Researcher: The binder covers a surface of chagasin, from Trypanosoma, made up of a short helical turn, several strands and the neighbouring loops.

The target sequence is: MSHKVTKAHNGATLTVAVGELVEIQLPSNPTTGFAWYFEGGTKESPNESMFTVENKYFPPDSKLLGAGGTEHFHVTVKAAGTHAVNLTYMRPWTGPSHDSERFTVYLKAN

The starting minibinder is: MKLEEKIKIFDNLTKEEAKKLLKELIEYGKKHYPNVYVEKFYDEDDELVEQIYAFVDDKLNGIFIYVGYDTEDKRYTIPYVLKKQ

Folding the sequences together gives this model.
């Protein structure tokens, strides 16, 4: 069973099972150079012993130039405990700023 | 403060046209700028649908190349930006 997570879950704690898939779905427009990243400007999990991640991008259905799509972070929990998934919307070559949009969800695995 | 940006868009490209243009733009970026950032985005079918190449110096002058692929039309769009301060 997978959990669908959106911006509405920002700051929430979700109870999950070890091995369970969590699908974090966030608006994203990489045609502007911006995308969602973990600390350090990477799409890779900060600790693969806690959870693993796959990043997928779903383009918009619209053919309008500059329309944004959806980034998915498919998170698989690997260990018991409470794990913070922290993402920042930024350009990796400039890095985060104080004004950068952020998303956090806590995954509590028993 | 002056920020010069030039945008050029190559649209409706076939695979071979996009491959050739992207190679030329990457070679230009590598020749002129020391730092590179590359991101690739895949859909659920593992199709490569978006790519970002940024070739920059320490002042963030650079060439920024965006590659979009429309899986239905099987066509590419490559906007790129030359940015100079």
């Amino acid at each position: 069973m997978s959990h669908k997570v959106t911006k509405a879950h920002n700051g929430a704690t979700l109870t999950v099972a070890v091995g369970e898939l969590v699908e974090i779905q966030l608006p994203s427009n990489p045609t502007t150079g911006f995308a969602w990243y973990f600390e350090g400007g990477t799409k890779e999990s900060p600790n693969e012993s806690m959870f693993t991640v796959e990043n997928k991008y779903f383009p918009p259905d619209s053919k309008l130039l500059g329309a944004g799509g959806t980034e998915h972070f498919h998170v698989t929990v690997k260990a018991a405990g409470t794990h913070a998934v922290n993402l920042t919307y930024m350009r990796p070559w400039t890095g985060p700023s104080h004004d950068s949009e952020r998303f956090t969800v806590y995954l509590k695995a028993n | 403060m002056k920020l010069e940006e030039k945008i050029k868009i190559f649209d409706n490209l076939t695979k071979e046209e996009a491959k050739k243009l992207l190679k030329e733009l990457i070679e230009y970026g590598k020749k002129h700028y020391p730092n590179v950032y590359v991101e690739k985005f895949y859909d659920e079918d593992d199709e490569l649908v978006e790519q970002i190449y940024a070739f920059v110096d320490d002042k963030l002058n650079g060439i920024f190349i965006y590659v979009g692929y429309d899986t239905e039309d099987k066509r590419y769009t490559i906007p790129y930006v030359l940015k100079k301060q």

How do they meet?

Modeller: The binder's sheet lies across target P30, T31 and W93, and one strand bonds to the backbone of target Y57. Binder aspartates form salt bridges with target K56 and K63. Every structure and binding effect here comes from computation, and none from measurement. Each design is compared with the reference, the best one so far.

Researcher: Binder F41 rests against target P30, A35, Y57 and E71. What does F to I at position 41 do?

Modeller: The modelled interface deteriorates sharply, and the binder has no reliable placement. Isoleucine probably cannot fill the space the broad ring spans.

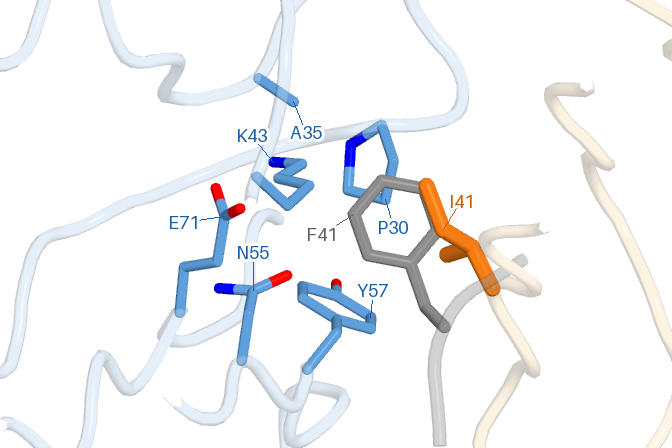
F to I at binder position 41, with the old side chain gray, the new one orange, and target residues including P30, A35 and Y57 blue. In every panel, a dashed line is a polar contact in that particular model; only those that persist from model to model count as bonds in the text.

Researcher: Binder P79 has no lasting contact with the target. What about P to K at position 79?

Modeller: This design outperforms the start in silico and becomes the reference. The lysine hydrogen-bonds to the backbone of target T31. That bond may explain the gain, though removing a proline could also steady the binder's strand.

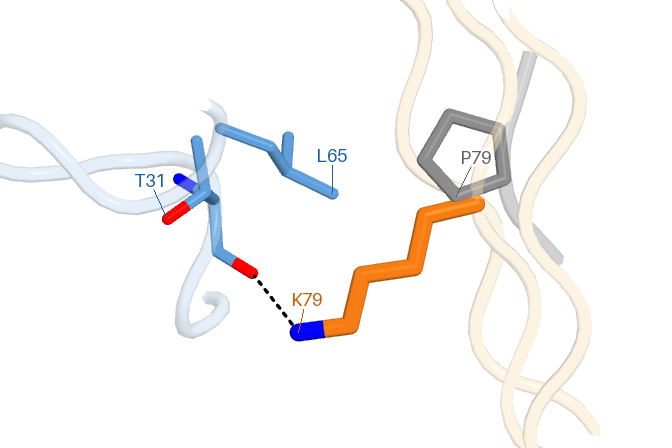
P to K at position 79, with target T31 and L65.

Researcher: Take I to A at position 9, D to E at 43, A to S at 54 and D to T at 73. The old residues meet target L65, the K56 backbone, W93 and K63, respectively.

Modeller: Together they underperform badly in silico, leaving the complex uncertain. Lost nonpolar contact or a lost salt bridge could contribute, but no single change can be blamed.

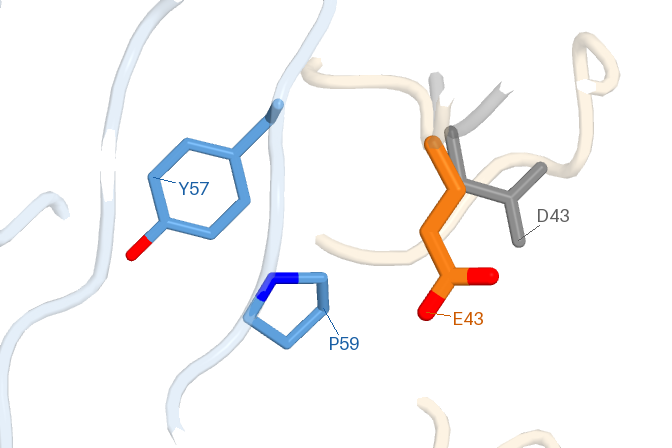
D to E at position 43, laid onto the reference pose near target Y57 and P59.

Researcher: Binder E39 hydrogen-bonds to target Y37 and touches K43, while binder I52 contacts target P30 and G33. How do E to P at position 39 and I to T at 52 fare?

Modeller: The modelled interface improves, and both are carried forward. The proline only grazes target Y37, P92 and W93, while the threonine sits against W93. Binder Y66 shifts from target P30 to T32 and G33. The sheet may settle differently, but the contacts do not clearly explain the gain.

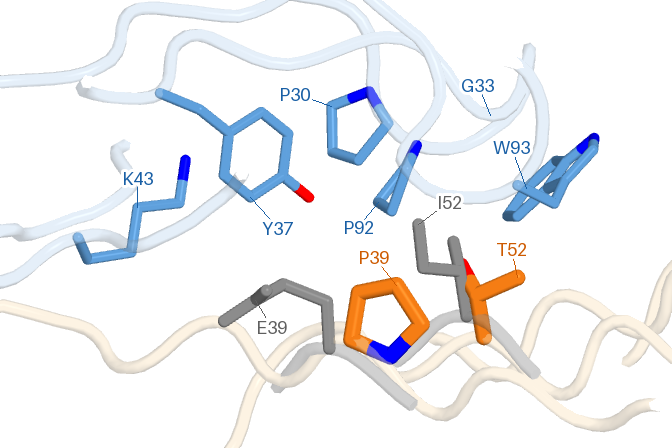
I to T at 52 and E to P at 39, with target P30, G33, Y37 and W93.

Researcher: Consider D to E at position 43, V to A at 49, E to V at 50 and F to V at 64. In that order, the originals skim target K56 and Y57, touch P59, lie against P30 and Y57, and contact W93.

Modeller: There is a large deterioration in the modelled interface, with no dependable arrangement. Shrinking several packing side chains at once may leave gaps.

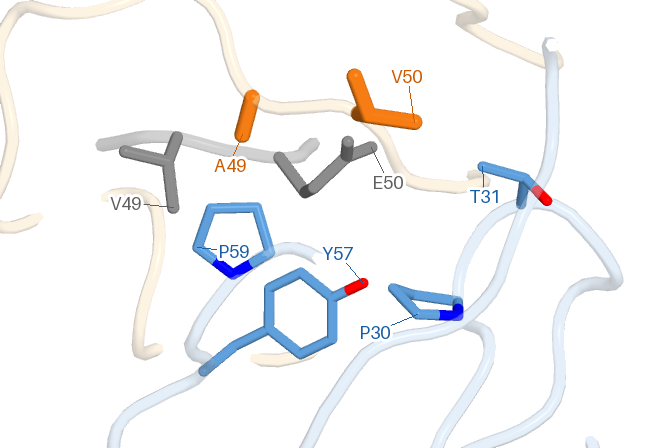
E to V at 50 and V to A at 49, with target P30, Y57 and P59.

Researcher: Binder Y37 lies against target P92 and W93, and binder F64 also meets that tryptophan. What follows from Y to F at position 37 with F to D at 64?

Modeller: The design heavily underperforms in silico, and its position is unresolved. A carboxylate beside the tryptophan seems costlier than a missing hydroxyl, although the changes are not separated.

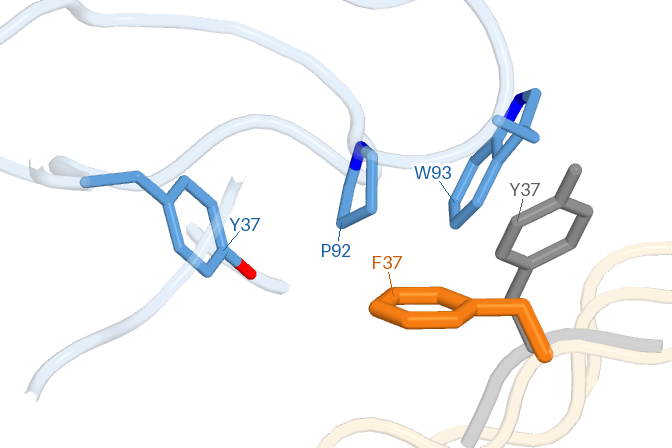
Y to F at position 37, overlaid on the reference pose with target Y37, P92 and W93.

Researcher: Binder F41 covers target P30, A35 and Y57, binder E44 touches target F58, binder D70 brushes target K63, and binder K83 is near target R91. What of F to H at position 41, E to R at 44, D to S at 70 and K to Q at 83?

Modeller: The modelled interface deteriorates greatly, and no trustworthy complex emerges. Losing the phenylalanine is a plausible cause, given the isoleucine result, but the other changes may matter.

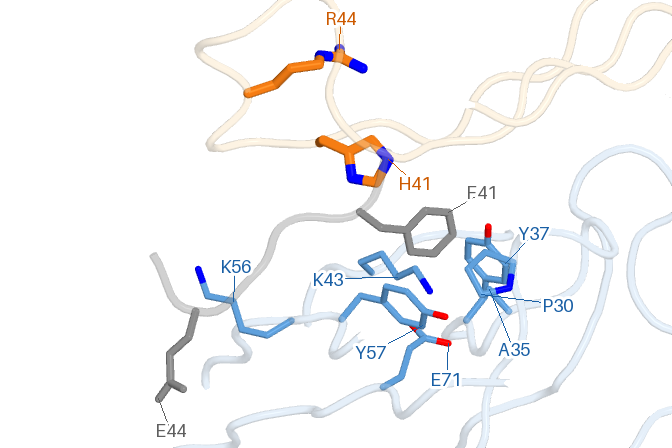
F to H at 41 and E to R at 44, on the reference pose with target P30, A35, K56 and Y57.

Researcher: And D to G at position 43 with K to Y at 83? The aspartate hardly reaches target K56 and Y57, and the lysine sits by the like charge of target R91.

Modeller: That pair underperforms in silico. The tyrosine lies against target R91 and hydrogen-bonds to it, but binder Y37, E50 and T52 lose contact with target P92, P30 and W93, respectively. Those losses, or a looser glycine loop, may outweigh the new contacts.

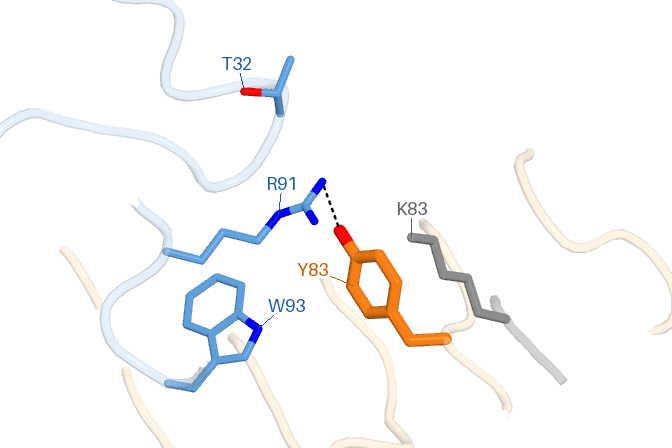
K to Y at position 83, with target T32, R91 and W93.

Researcher: Binder V49 touches target P59, and binder E50 meets target P30 and Y57. Suppose we take V to L at position 49 and E to L at 50.

Modeller: In silico, it underperforms by a wide margin. Binder L49 keeps target P59, while binder L50 keeps target P30 but trades Y57 for T31. Leucine's shape may fit poorly at one or both positions.

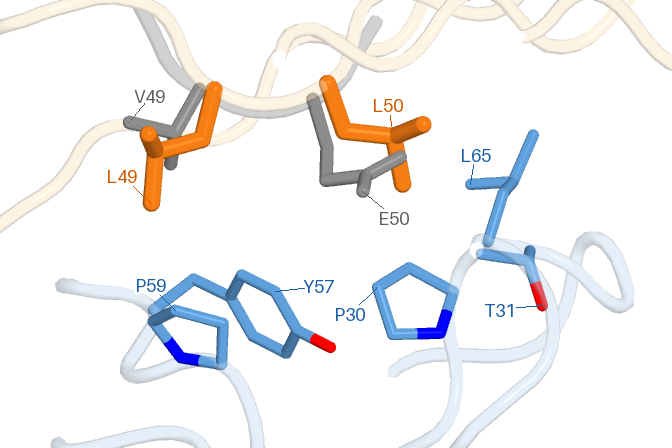
E to L at 50 and V to L at 49, with target P30, T31, Y57 and P59.

Researcher: Binder Y42 pairs its backbone with target Y57, and binder L60 lightly contacts target W93 and T94. How about Y to R at position 42 and L to F at 60?

Modeller: The modelled interface deteriorates severely, without a credible docking. Arginine could make the same backbone bond, so the old contacts offer no clear explanation.

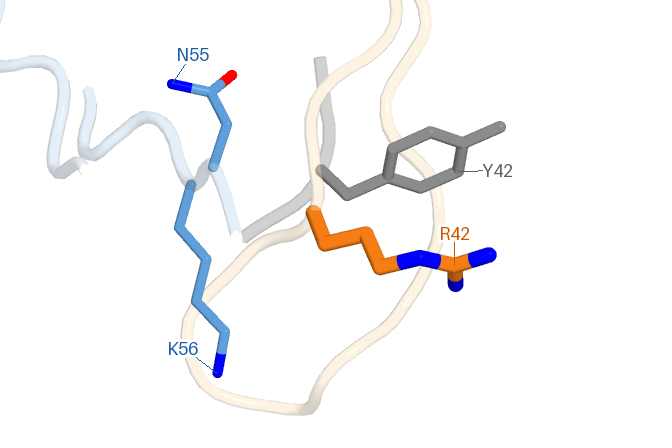
Y to R at position 42, with target N55 and K56.

Researcher: Another design has I to L at position 9, F to L at 41, E to R at 44 and Y to R at 66. On the target, the isoleucine grazes L65, the phenylalanine covers P30, A35 and Y57, the glutamate touches F58, and the tyrosine spans T31 to G33.

Modeller: It strongly underperforms in silico and cannot be placed with confidence. Removing two central aromatic rings is the likeliest reason.

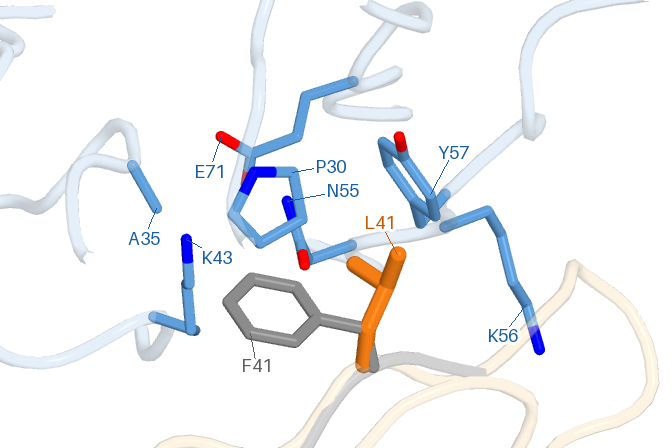
F to L at position 41, laid onto the reference pose with target P30, A35 and Y57.

Researcher: What about Y to T at position 66 and K to H at 79? That tyrosine covers target T31 to G33, and the lysine bonds to the T31 backbone.

Modeller: The modelled interface deteriorates steeply, leaving the geometry uncertain. Both replacements are shorter and may fail to reach this turn.

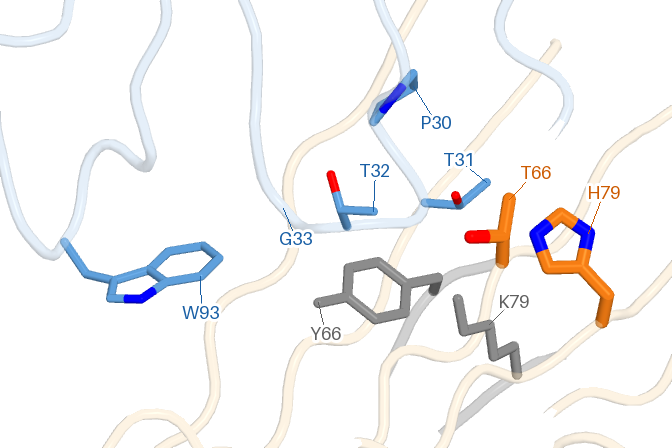
Y to T at 66 and K to H at 79, with target T31, T32 and G33.

Researcher: Binder E44 leans on target F58, and binder D46 forms a salt bridge with target K56. What do E to F at position 44 and D to Y at 46 give?

Modeller: A design that greatly underperforms in silico, with no settled placement. Tyrosine cannot preserve the charge pair, which may be the main cost.

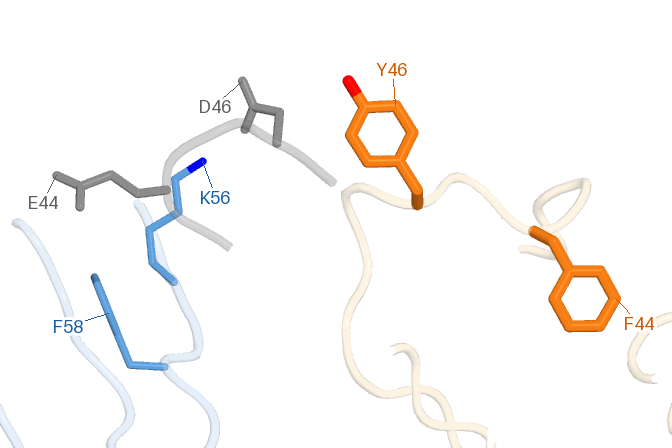
E to F at 44 and D to Y at 46, on the reference pose with target K56 and F58.

Researcher: Binder V81 makes no consistent target contact. What happens with V to E at position 81?

Modeller: The modelled interface deteriorates drastically, and no reliable complex is predicted. Contacts do not explain this. Valine suits strands, so glutamate might disturb the sheet or bring charge into a poorly hydrated spot.

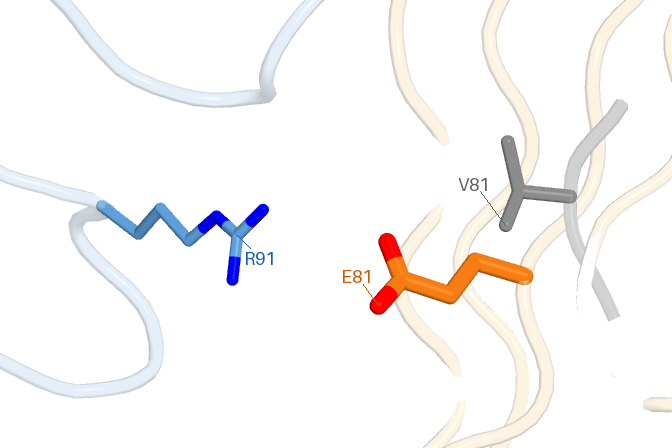
V to E at position 81, with target R91.

Researcher: Now Y to R at position 37 and F to I at 41. The tyrosine meets target P92 and W93, and the phenylalanine target P30, A35 and Y57.

Modeller: This underperforms severely in silico, with no convincing fit. The isoleucine alone was damaging in the starting design, so little can be inferred about the arginine.

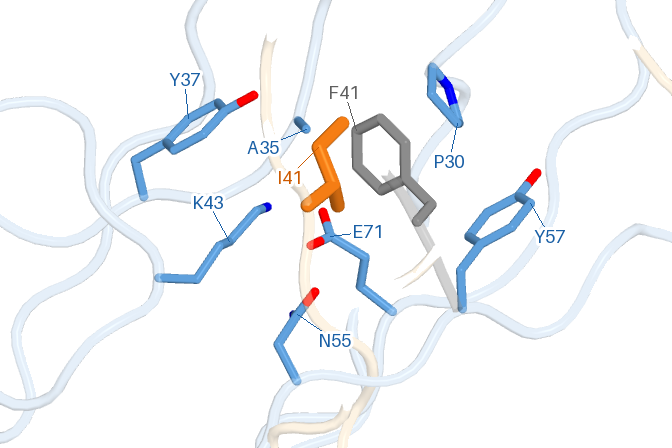
F to I at position 41, overlaid on the reference pose with target P30, A35 and Y57.

Researcher: Consider D to E at position 11, P to E at 39, E to I at 50 and K to L at 83. The aspartate has no regular partner, the proline skims target Y37, P92 and W93, the glutamate touches target P30 and Y57, and the lysine neighbours target R91.

Modeller: The modelled interface improves greatly, making this the reference. Binder E11 brushes target L65, and binder E39 regains its hydrogen bond to target Y37. Binder I50 keeps both target P30 and Y57, unlike the earlier leucine, and binder L83 reaches target W93. Better nonpolar packing and less charge repulsion probably help, but no change can be credited alone.

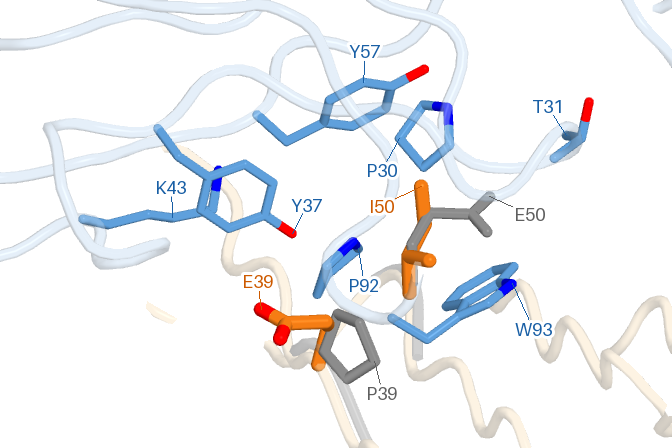
E to I at 50 and P to E at 39, with target P30, Y37, Y57 and P92.

Researcher: Binder E11 only just reaches target L65. What does E to D at position 11 do?

Modeller: The modelled interface is essentially unchanged, so the reference stays. The aspartate contacts target L65 while binder T77 loses it. This suggests position 11 contributed little to the preceding gain.

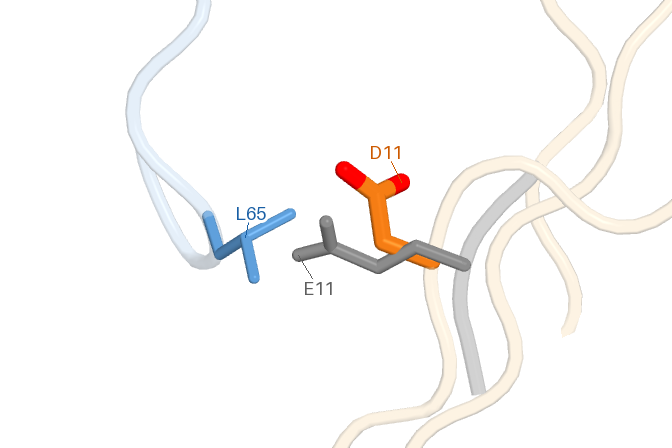
E to D at position 11, with target L65.

Researcher: And E to W at position 44, where the glutamate rests on target F58?

Modeller: It roughly matches the reference in silico and is not kept. Tryptophan touches the same residue, so this loop position appears to tolerate bulk without benefiting.

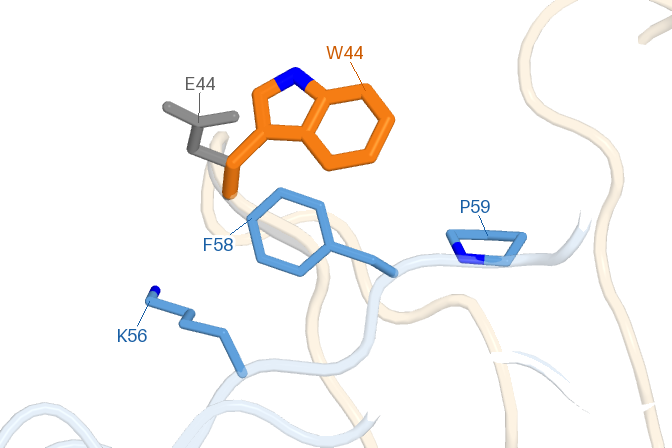
E to W at position 44, with target K56, F58 and P59.

Researcher: Which design ranks highest overall?

Modeller: The one carrying D to E at position 11, E to I at 50, I to T at 52, P to K at 79 and K to L at 83. It far outperforms the start in silico, with a confidently predicted interface.

Its sequence is: MKLEEKIKIFENLTKEEAKKLLKELIEYGKKHYPNVYVEKFYDEDDELVIQTYAFVDDKLNGIFIYVGYDTEDKRYTIKYVLLKQ

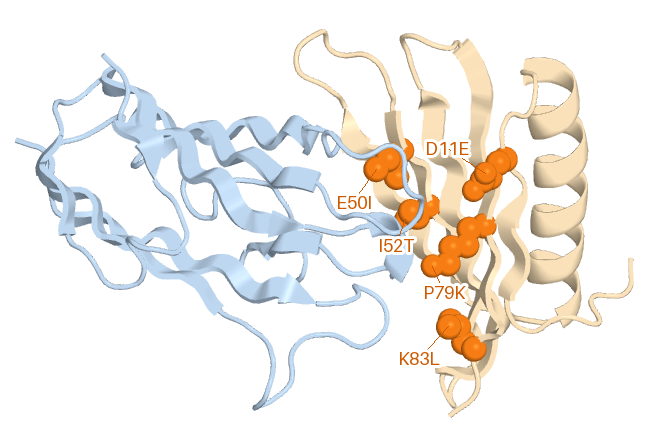
The whole final complex, with the target pale blue, the binder pale orange and side chains that differ from the start as orange spheres.

Researcher: What does this target want from a binder?

Modeller: The predictions favor an aromatic and nonpolar sheet face. Binder F41 over target P30, A35 and Y57 has the most direct support. Combined changes suggest keeping aromatics at binder positions 37, 64 and 66 around target W93 and the helical turn, with isoleucine at 50 and leucine at 83.

They also favor binder K79 reaching the target T31 backbone. The best design retains further polar links: binder E39 to target Y37, the binder Y42 backbone to target Y57, binder D46 to target K56, and binder D70 and D73 to target K63.

Binder positions 11 and 44 allow some variation. The predictions argue against replacing binder F41, putting glutamate at 81 or proline at 79, and, less certainly, shrinking the other central rings or removing the salt bridges.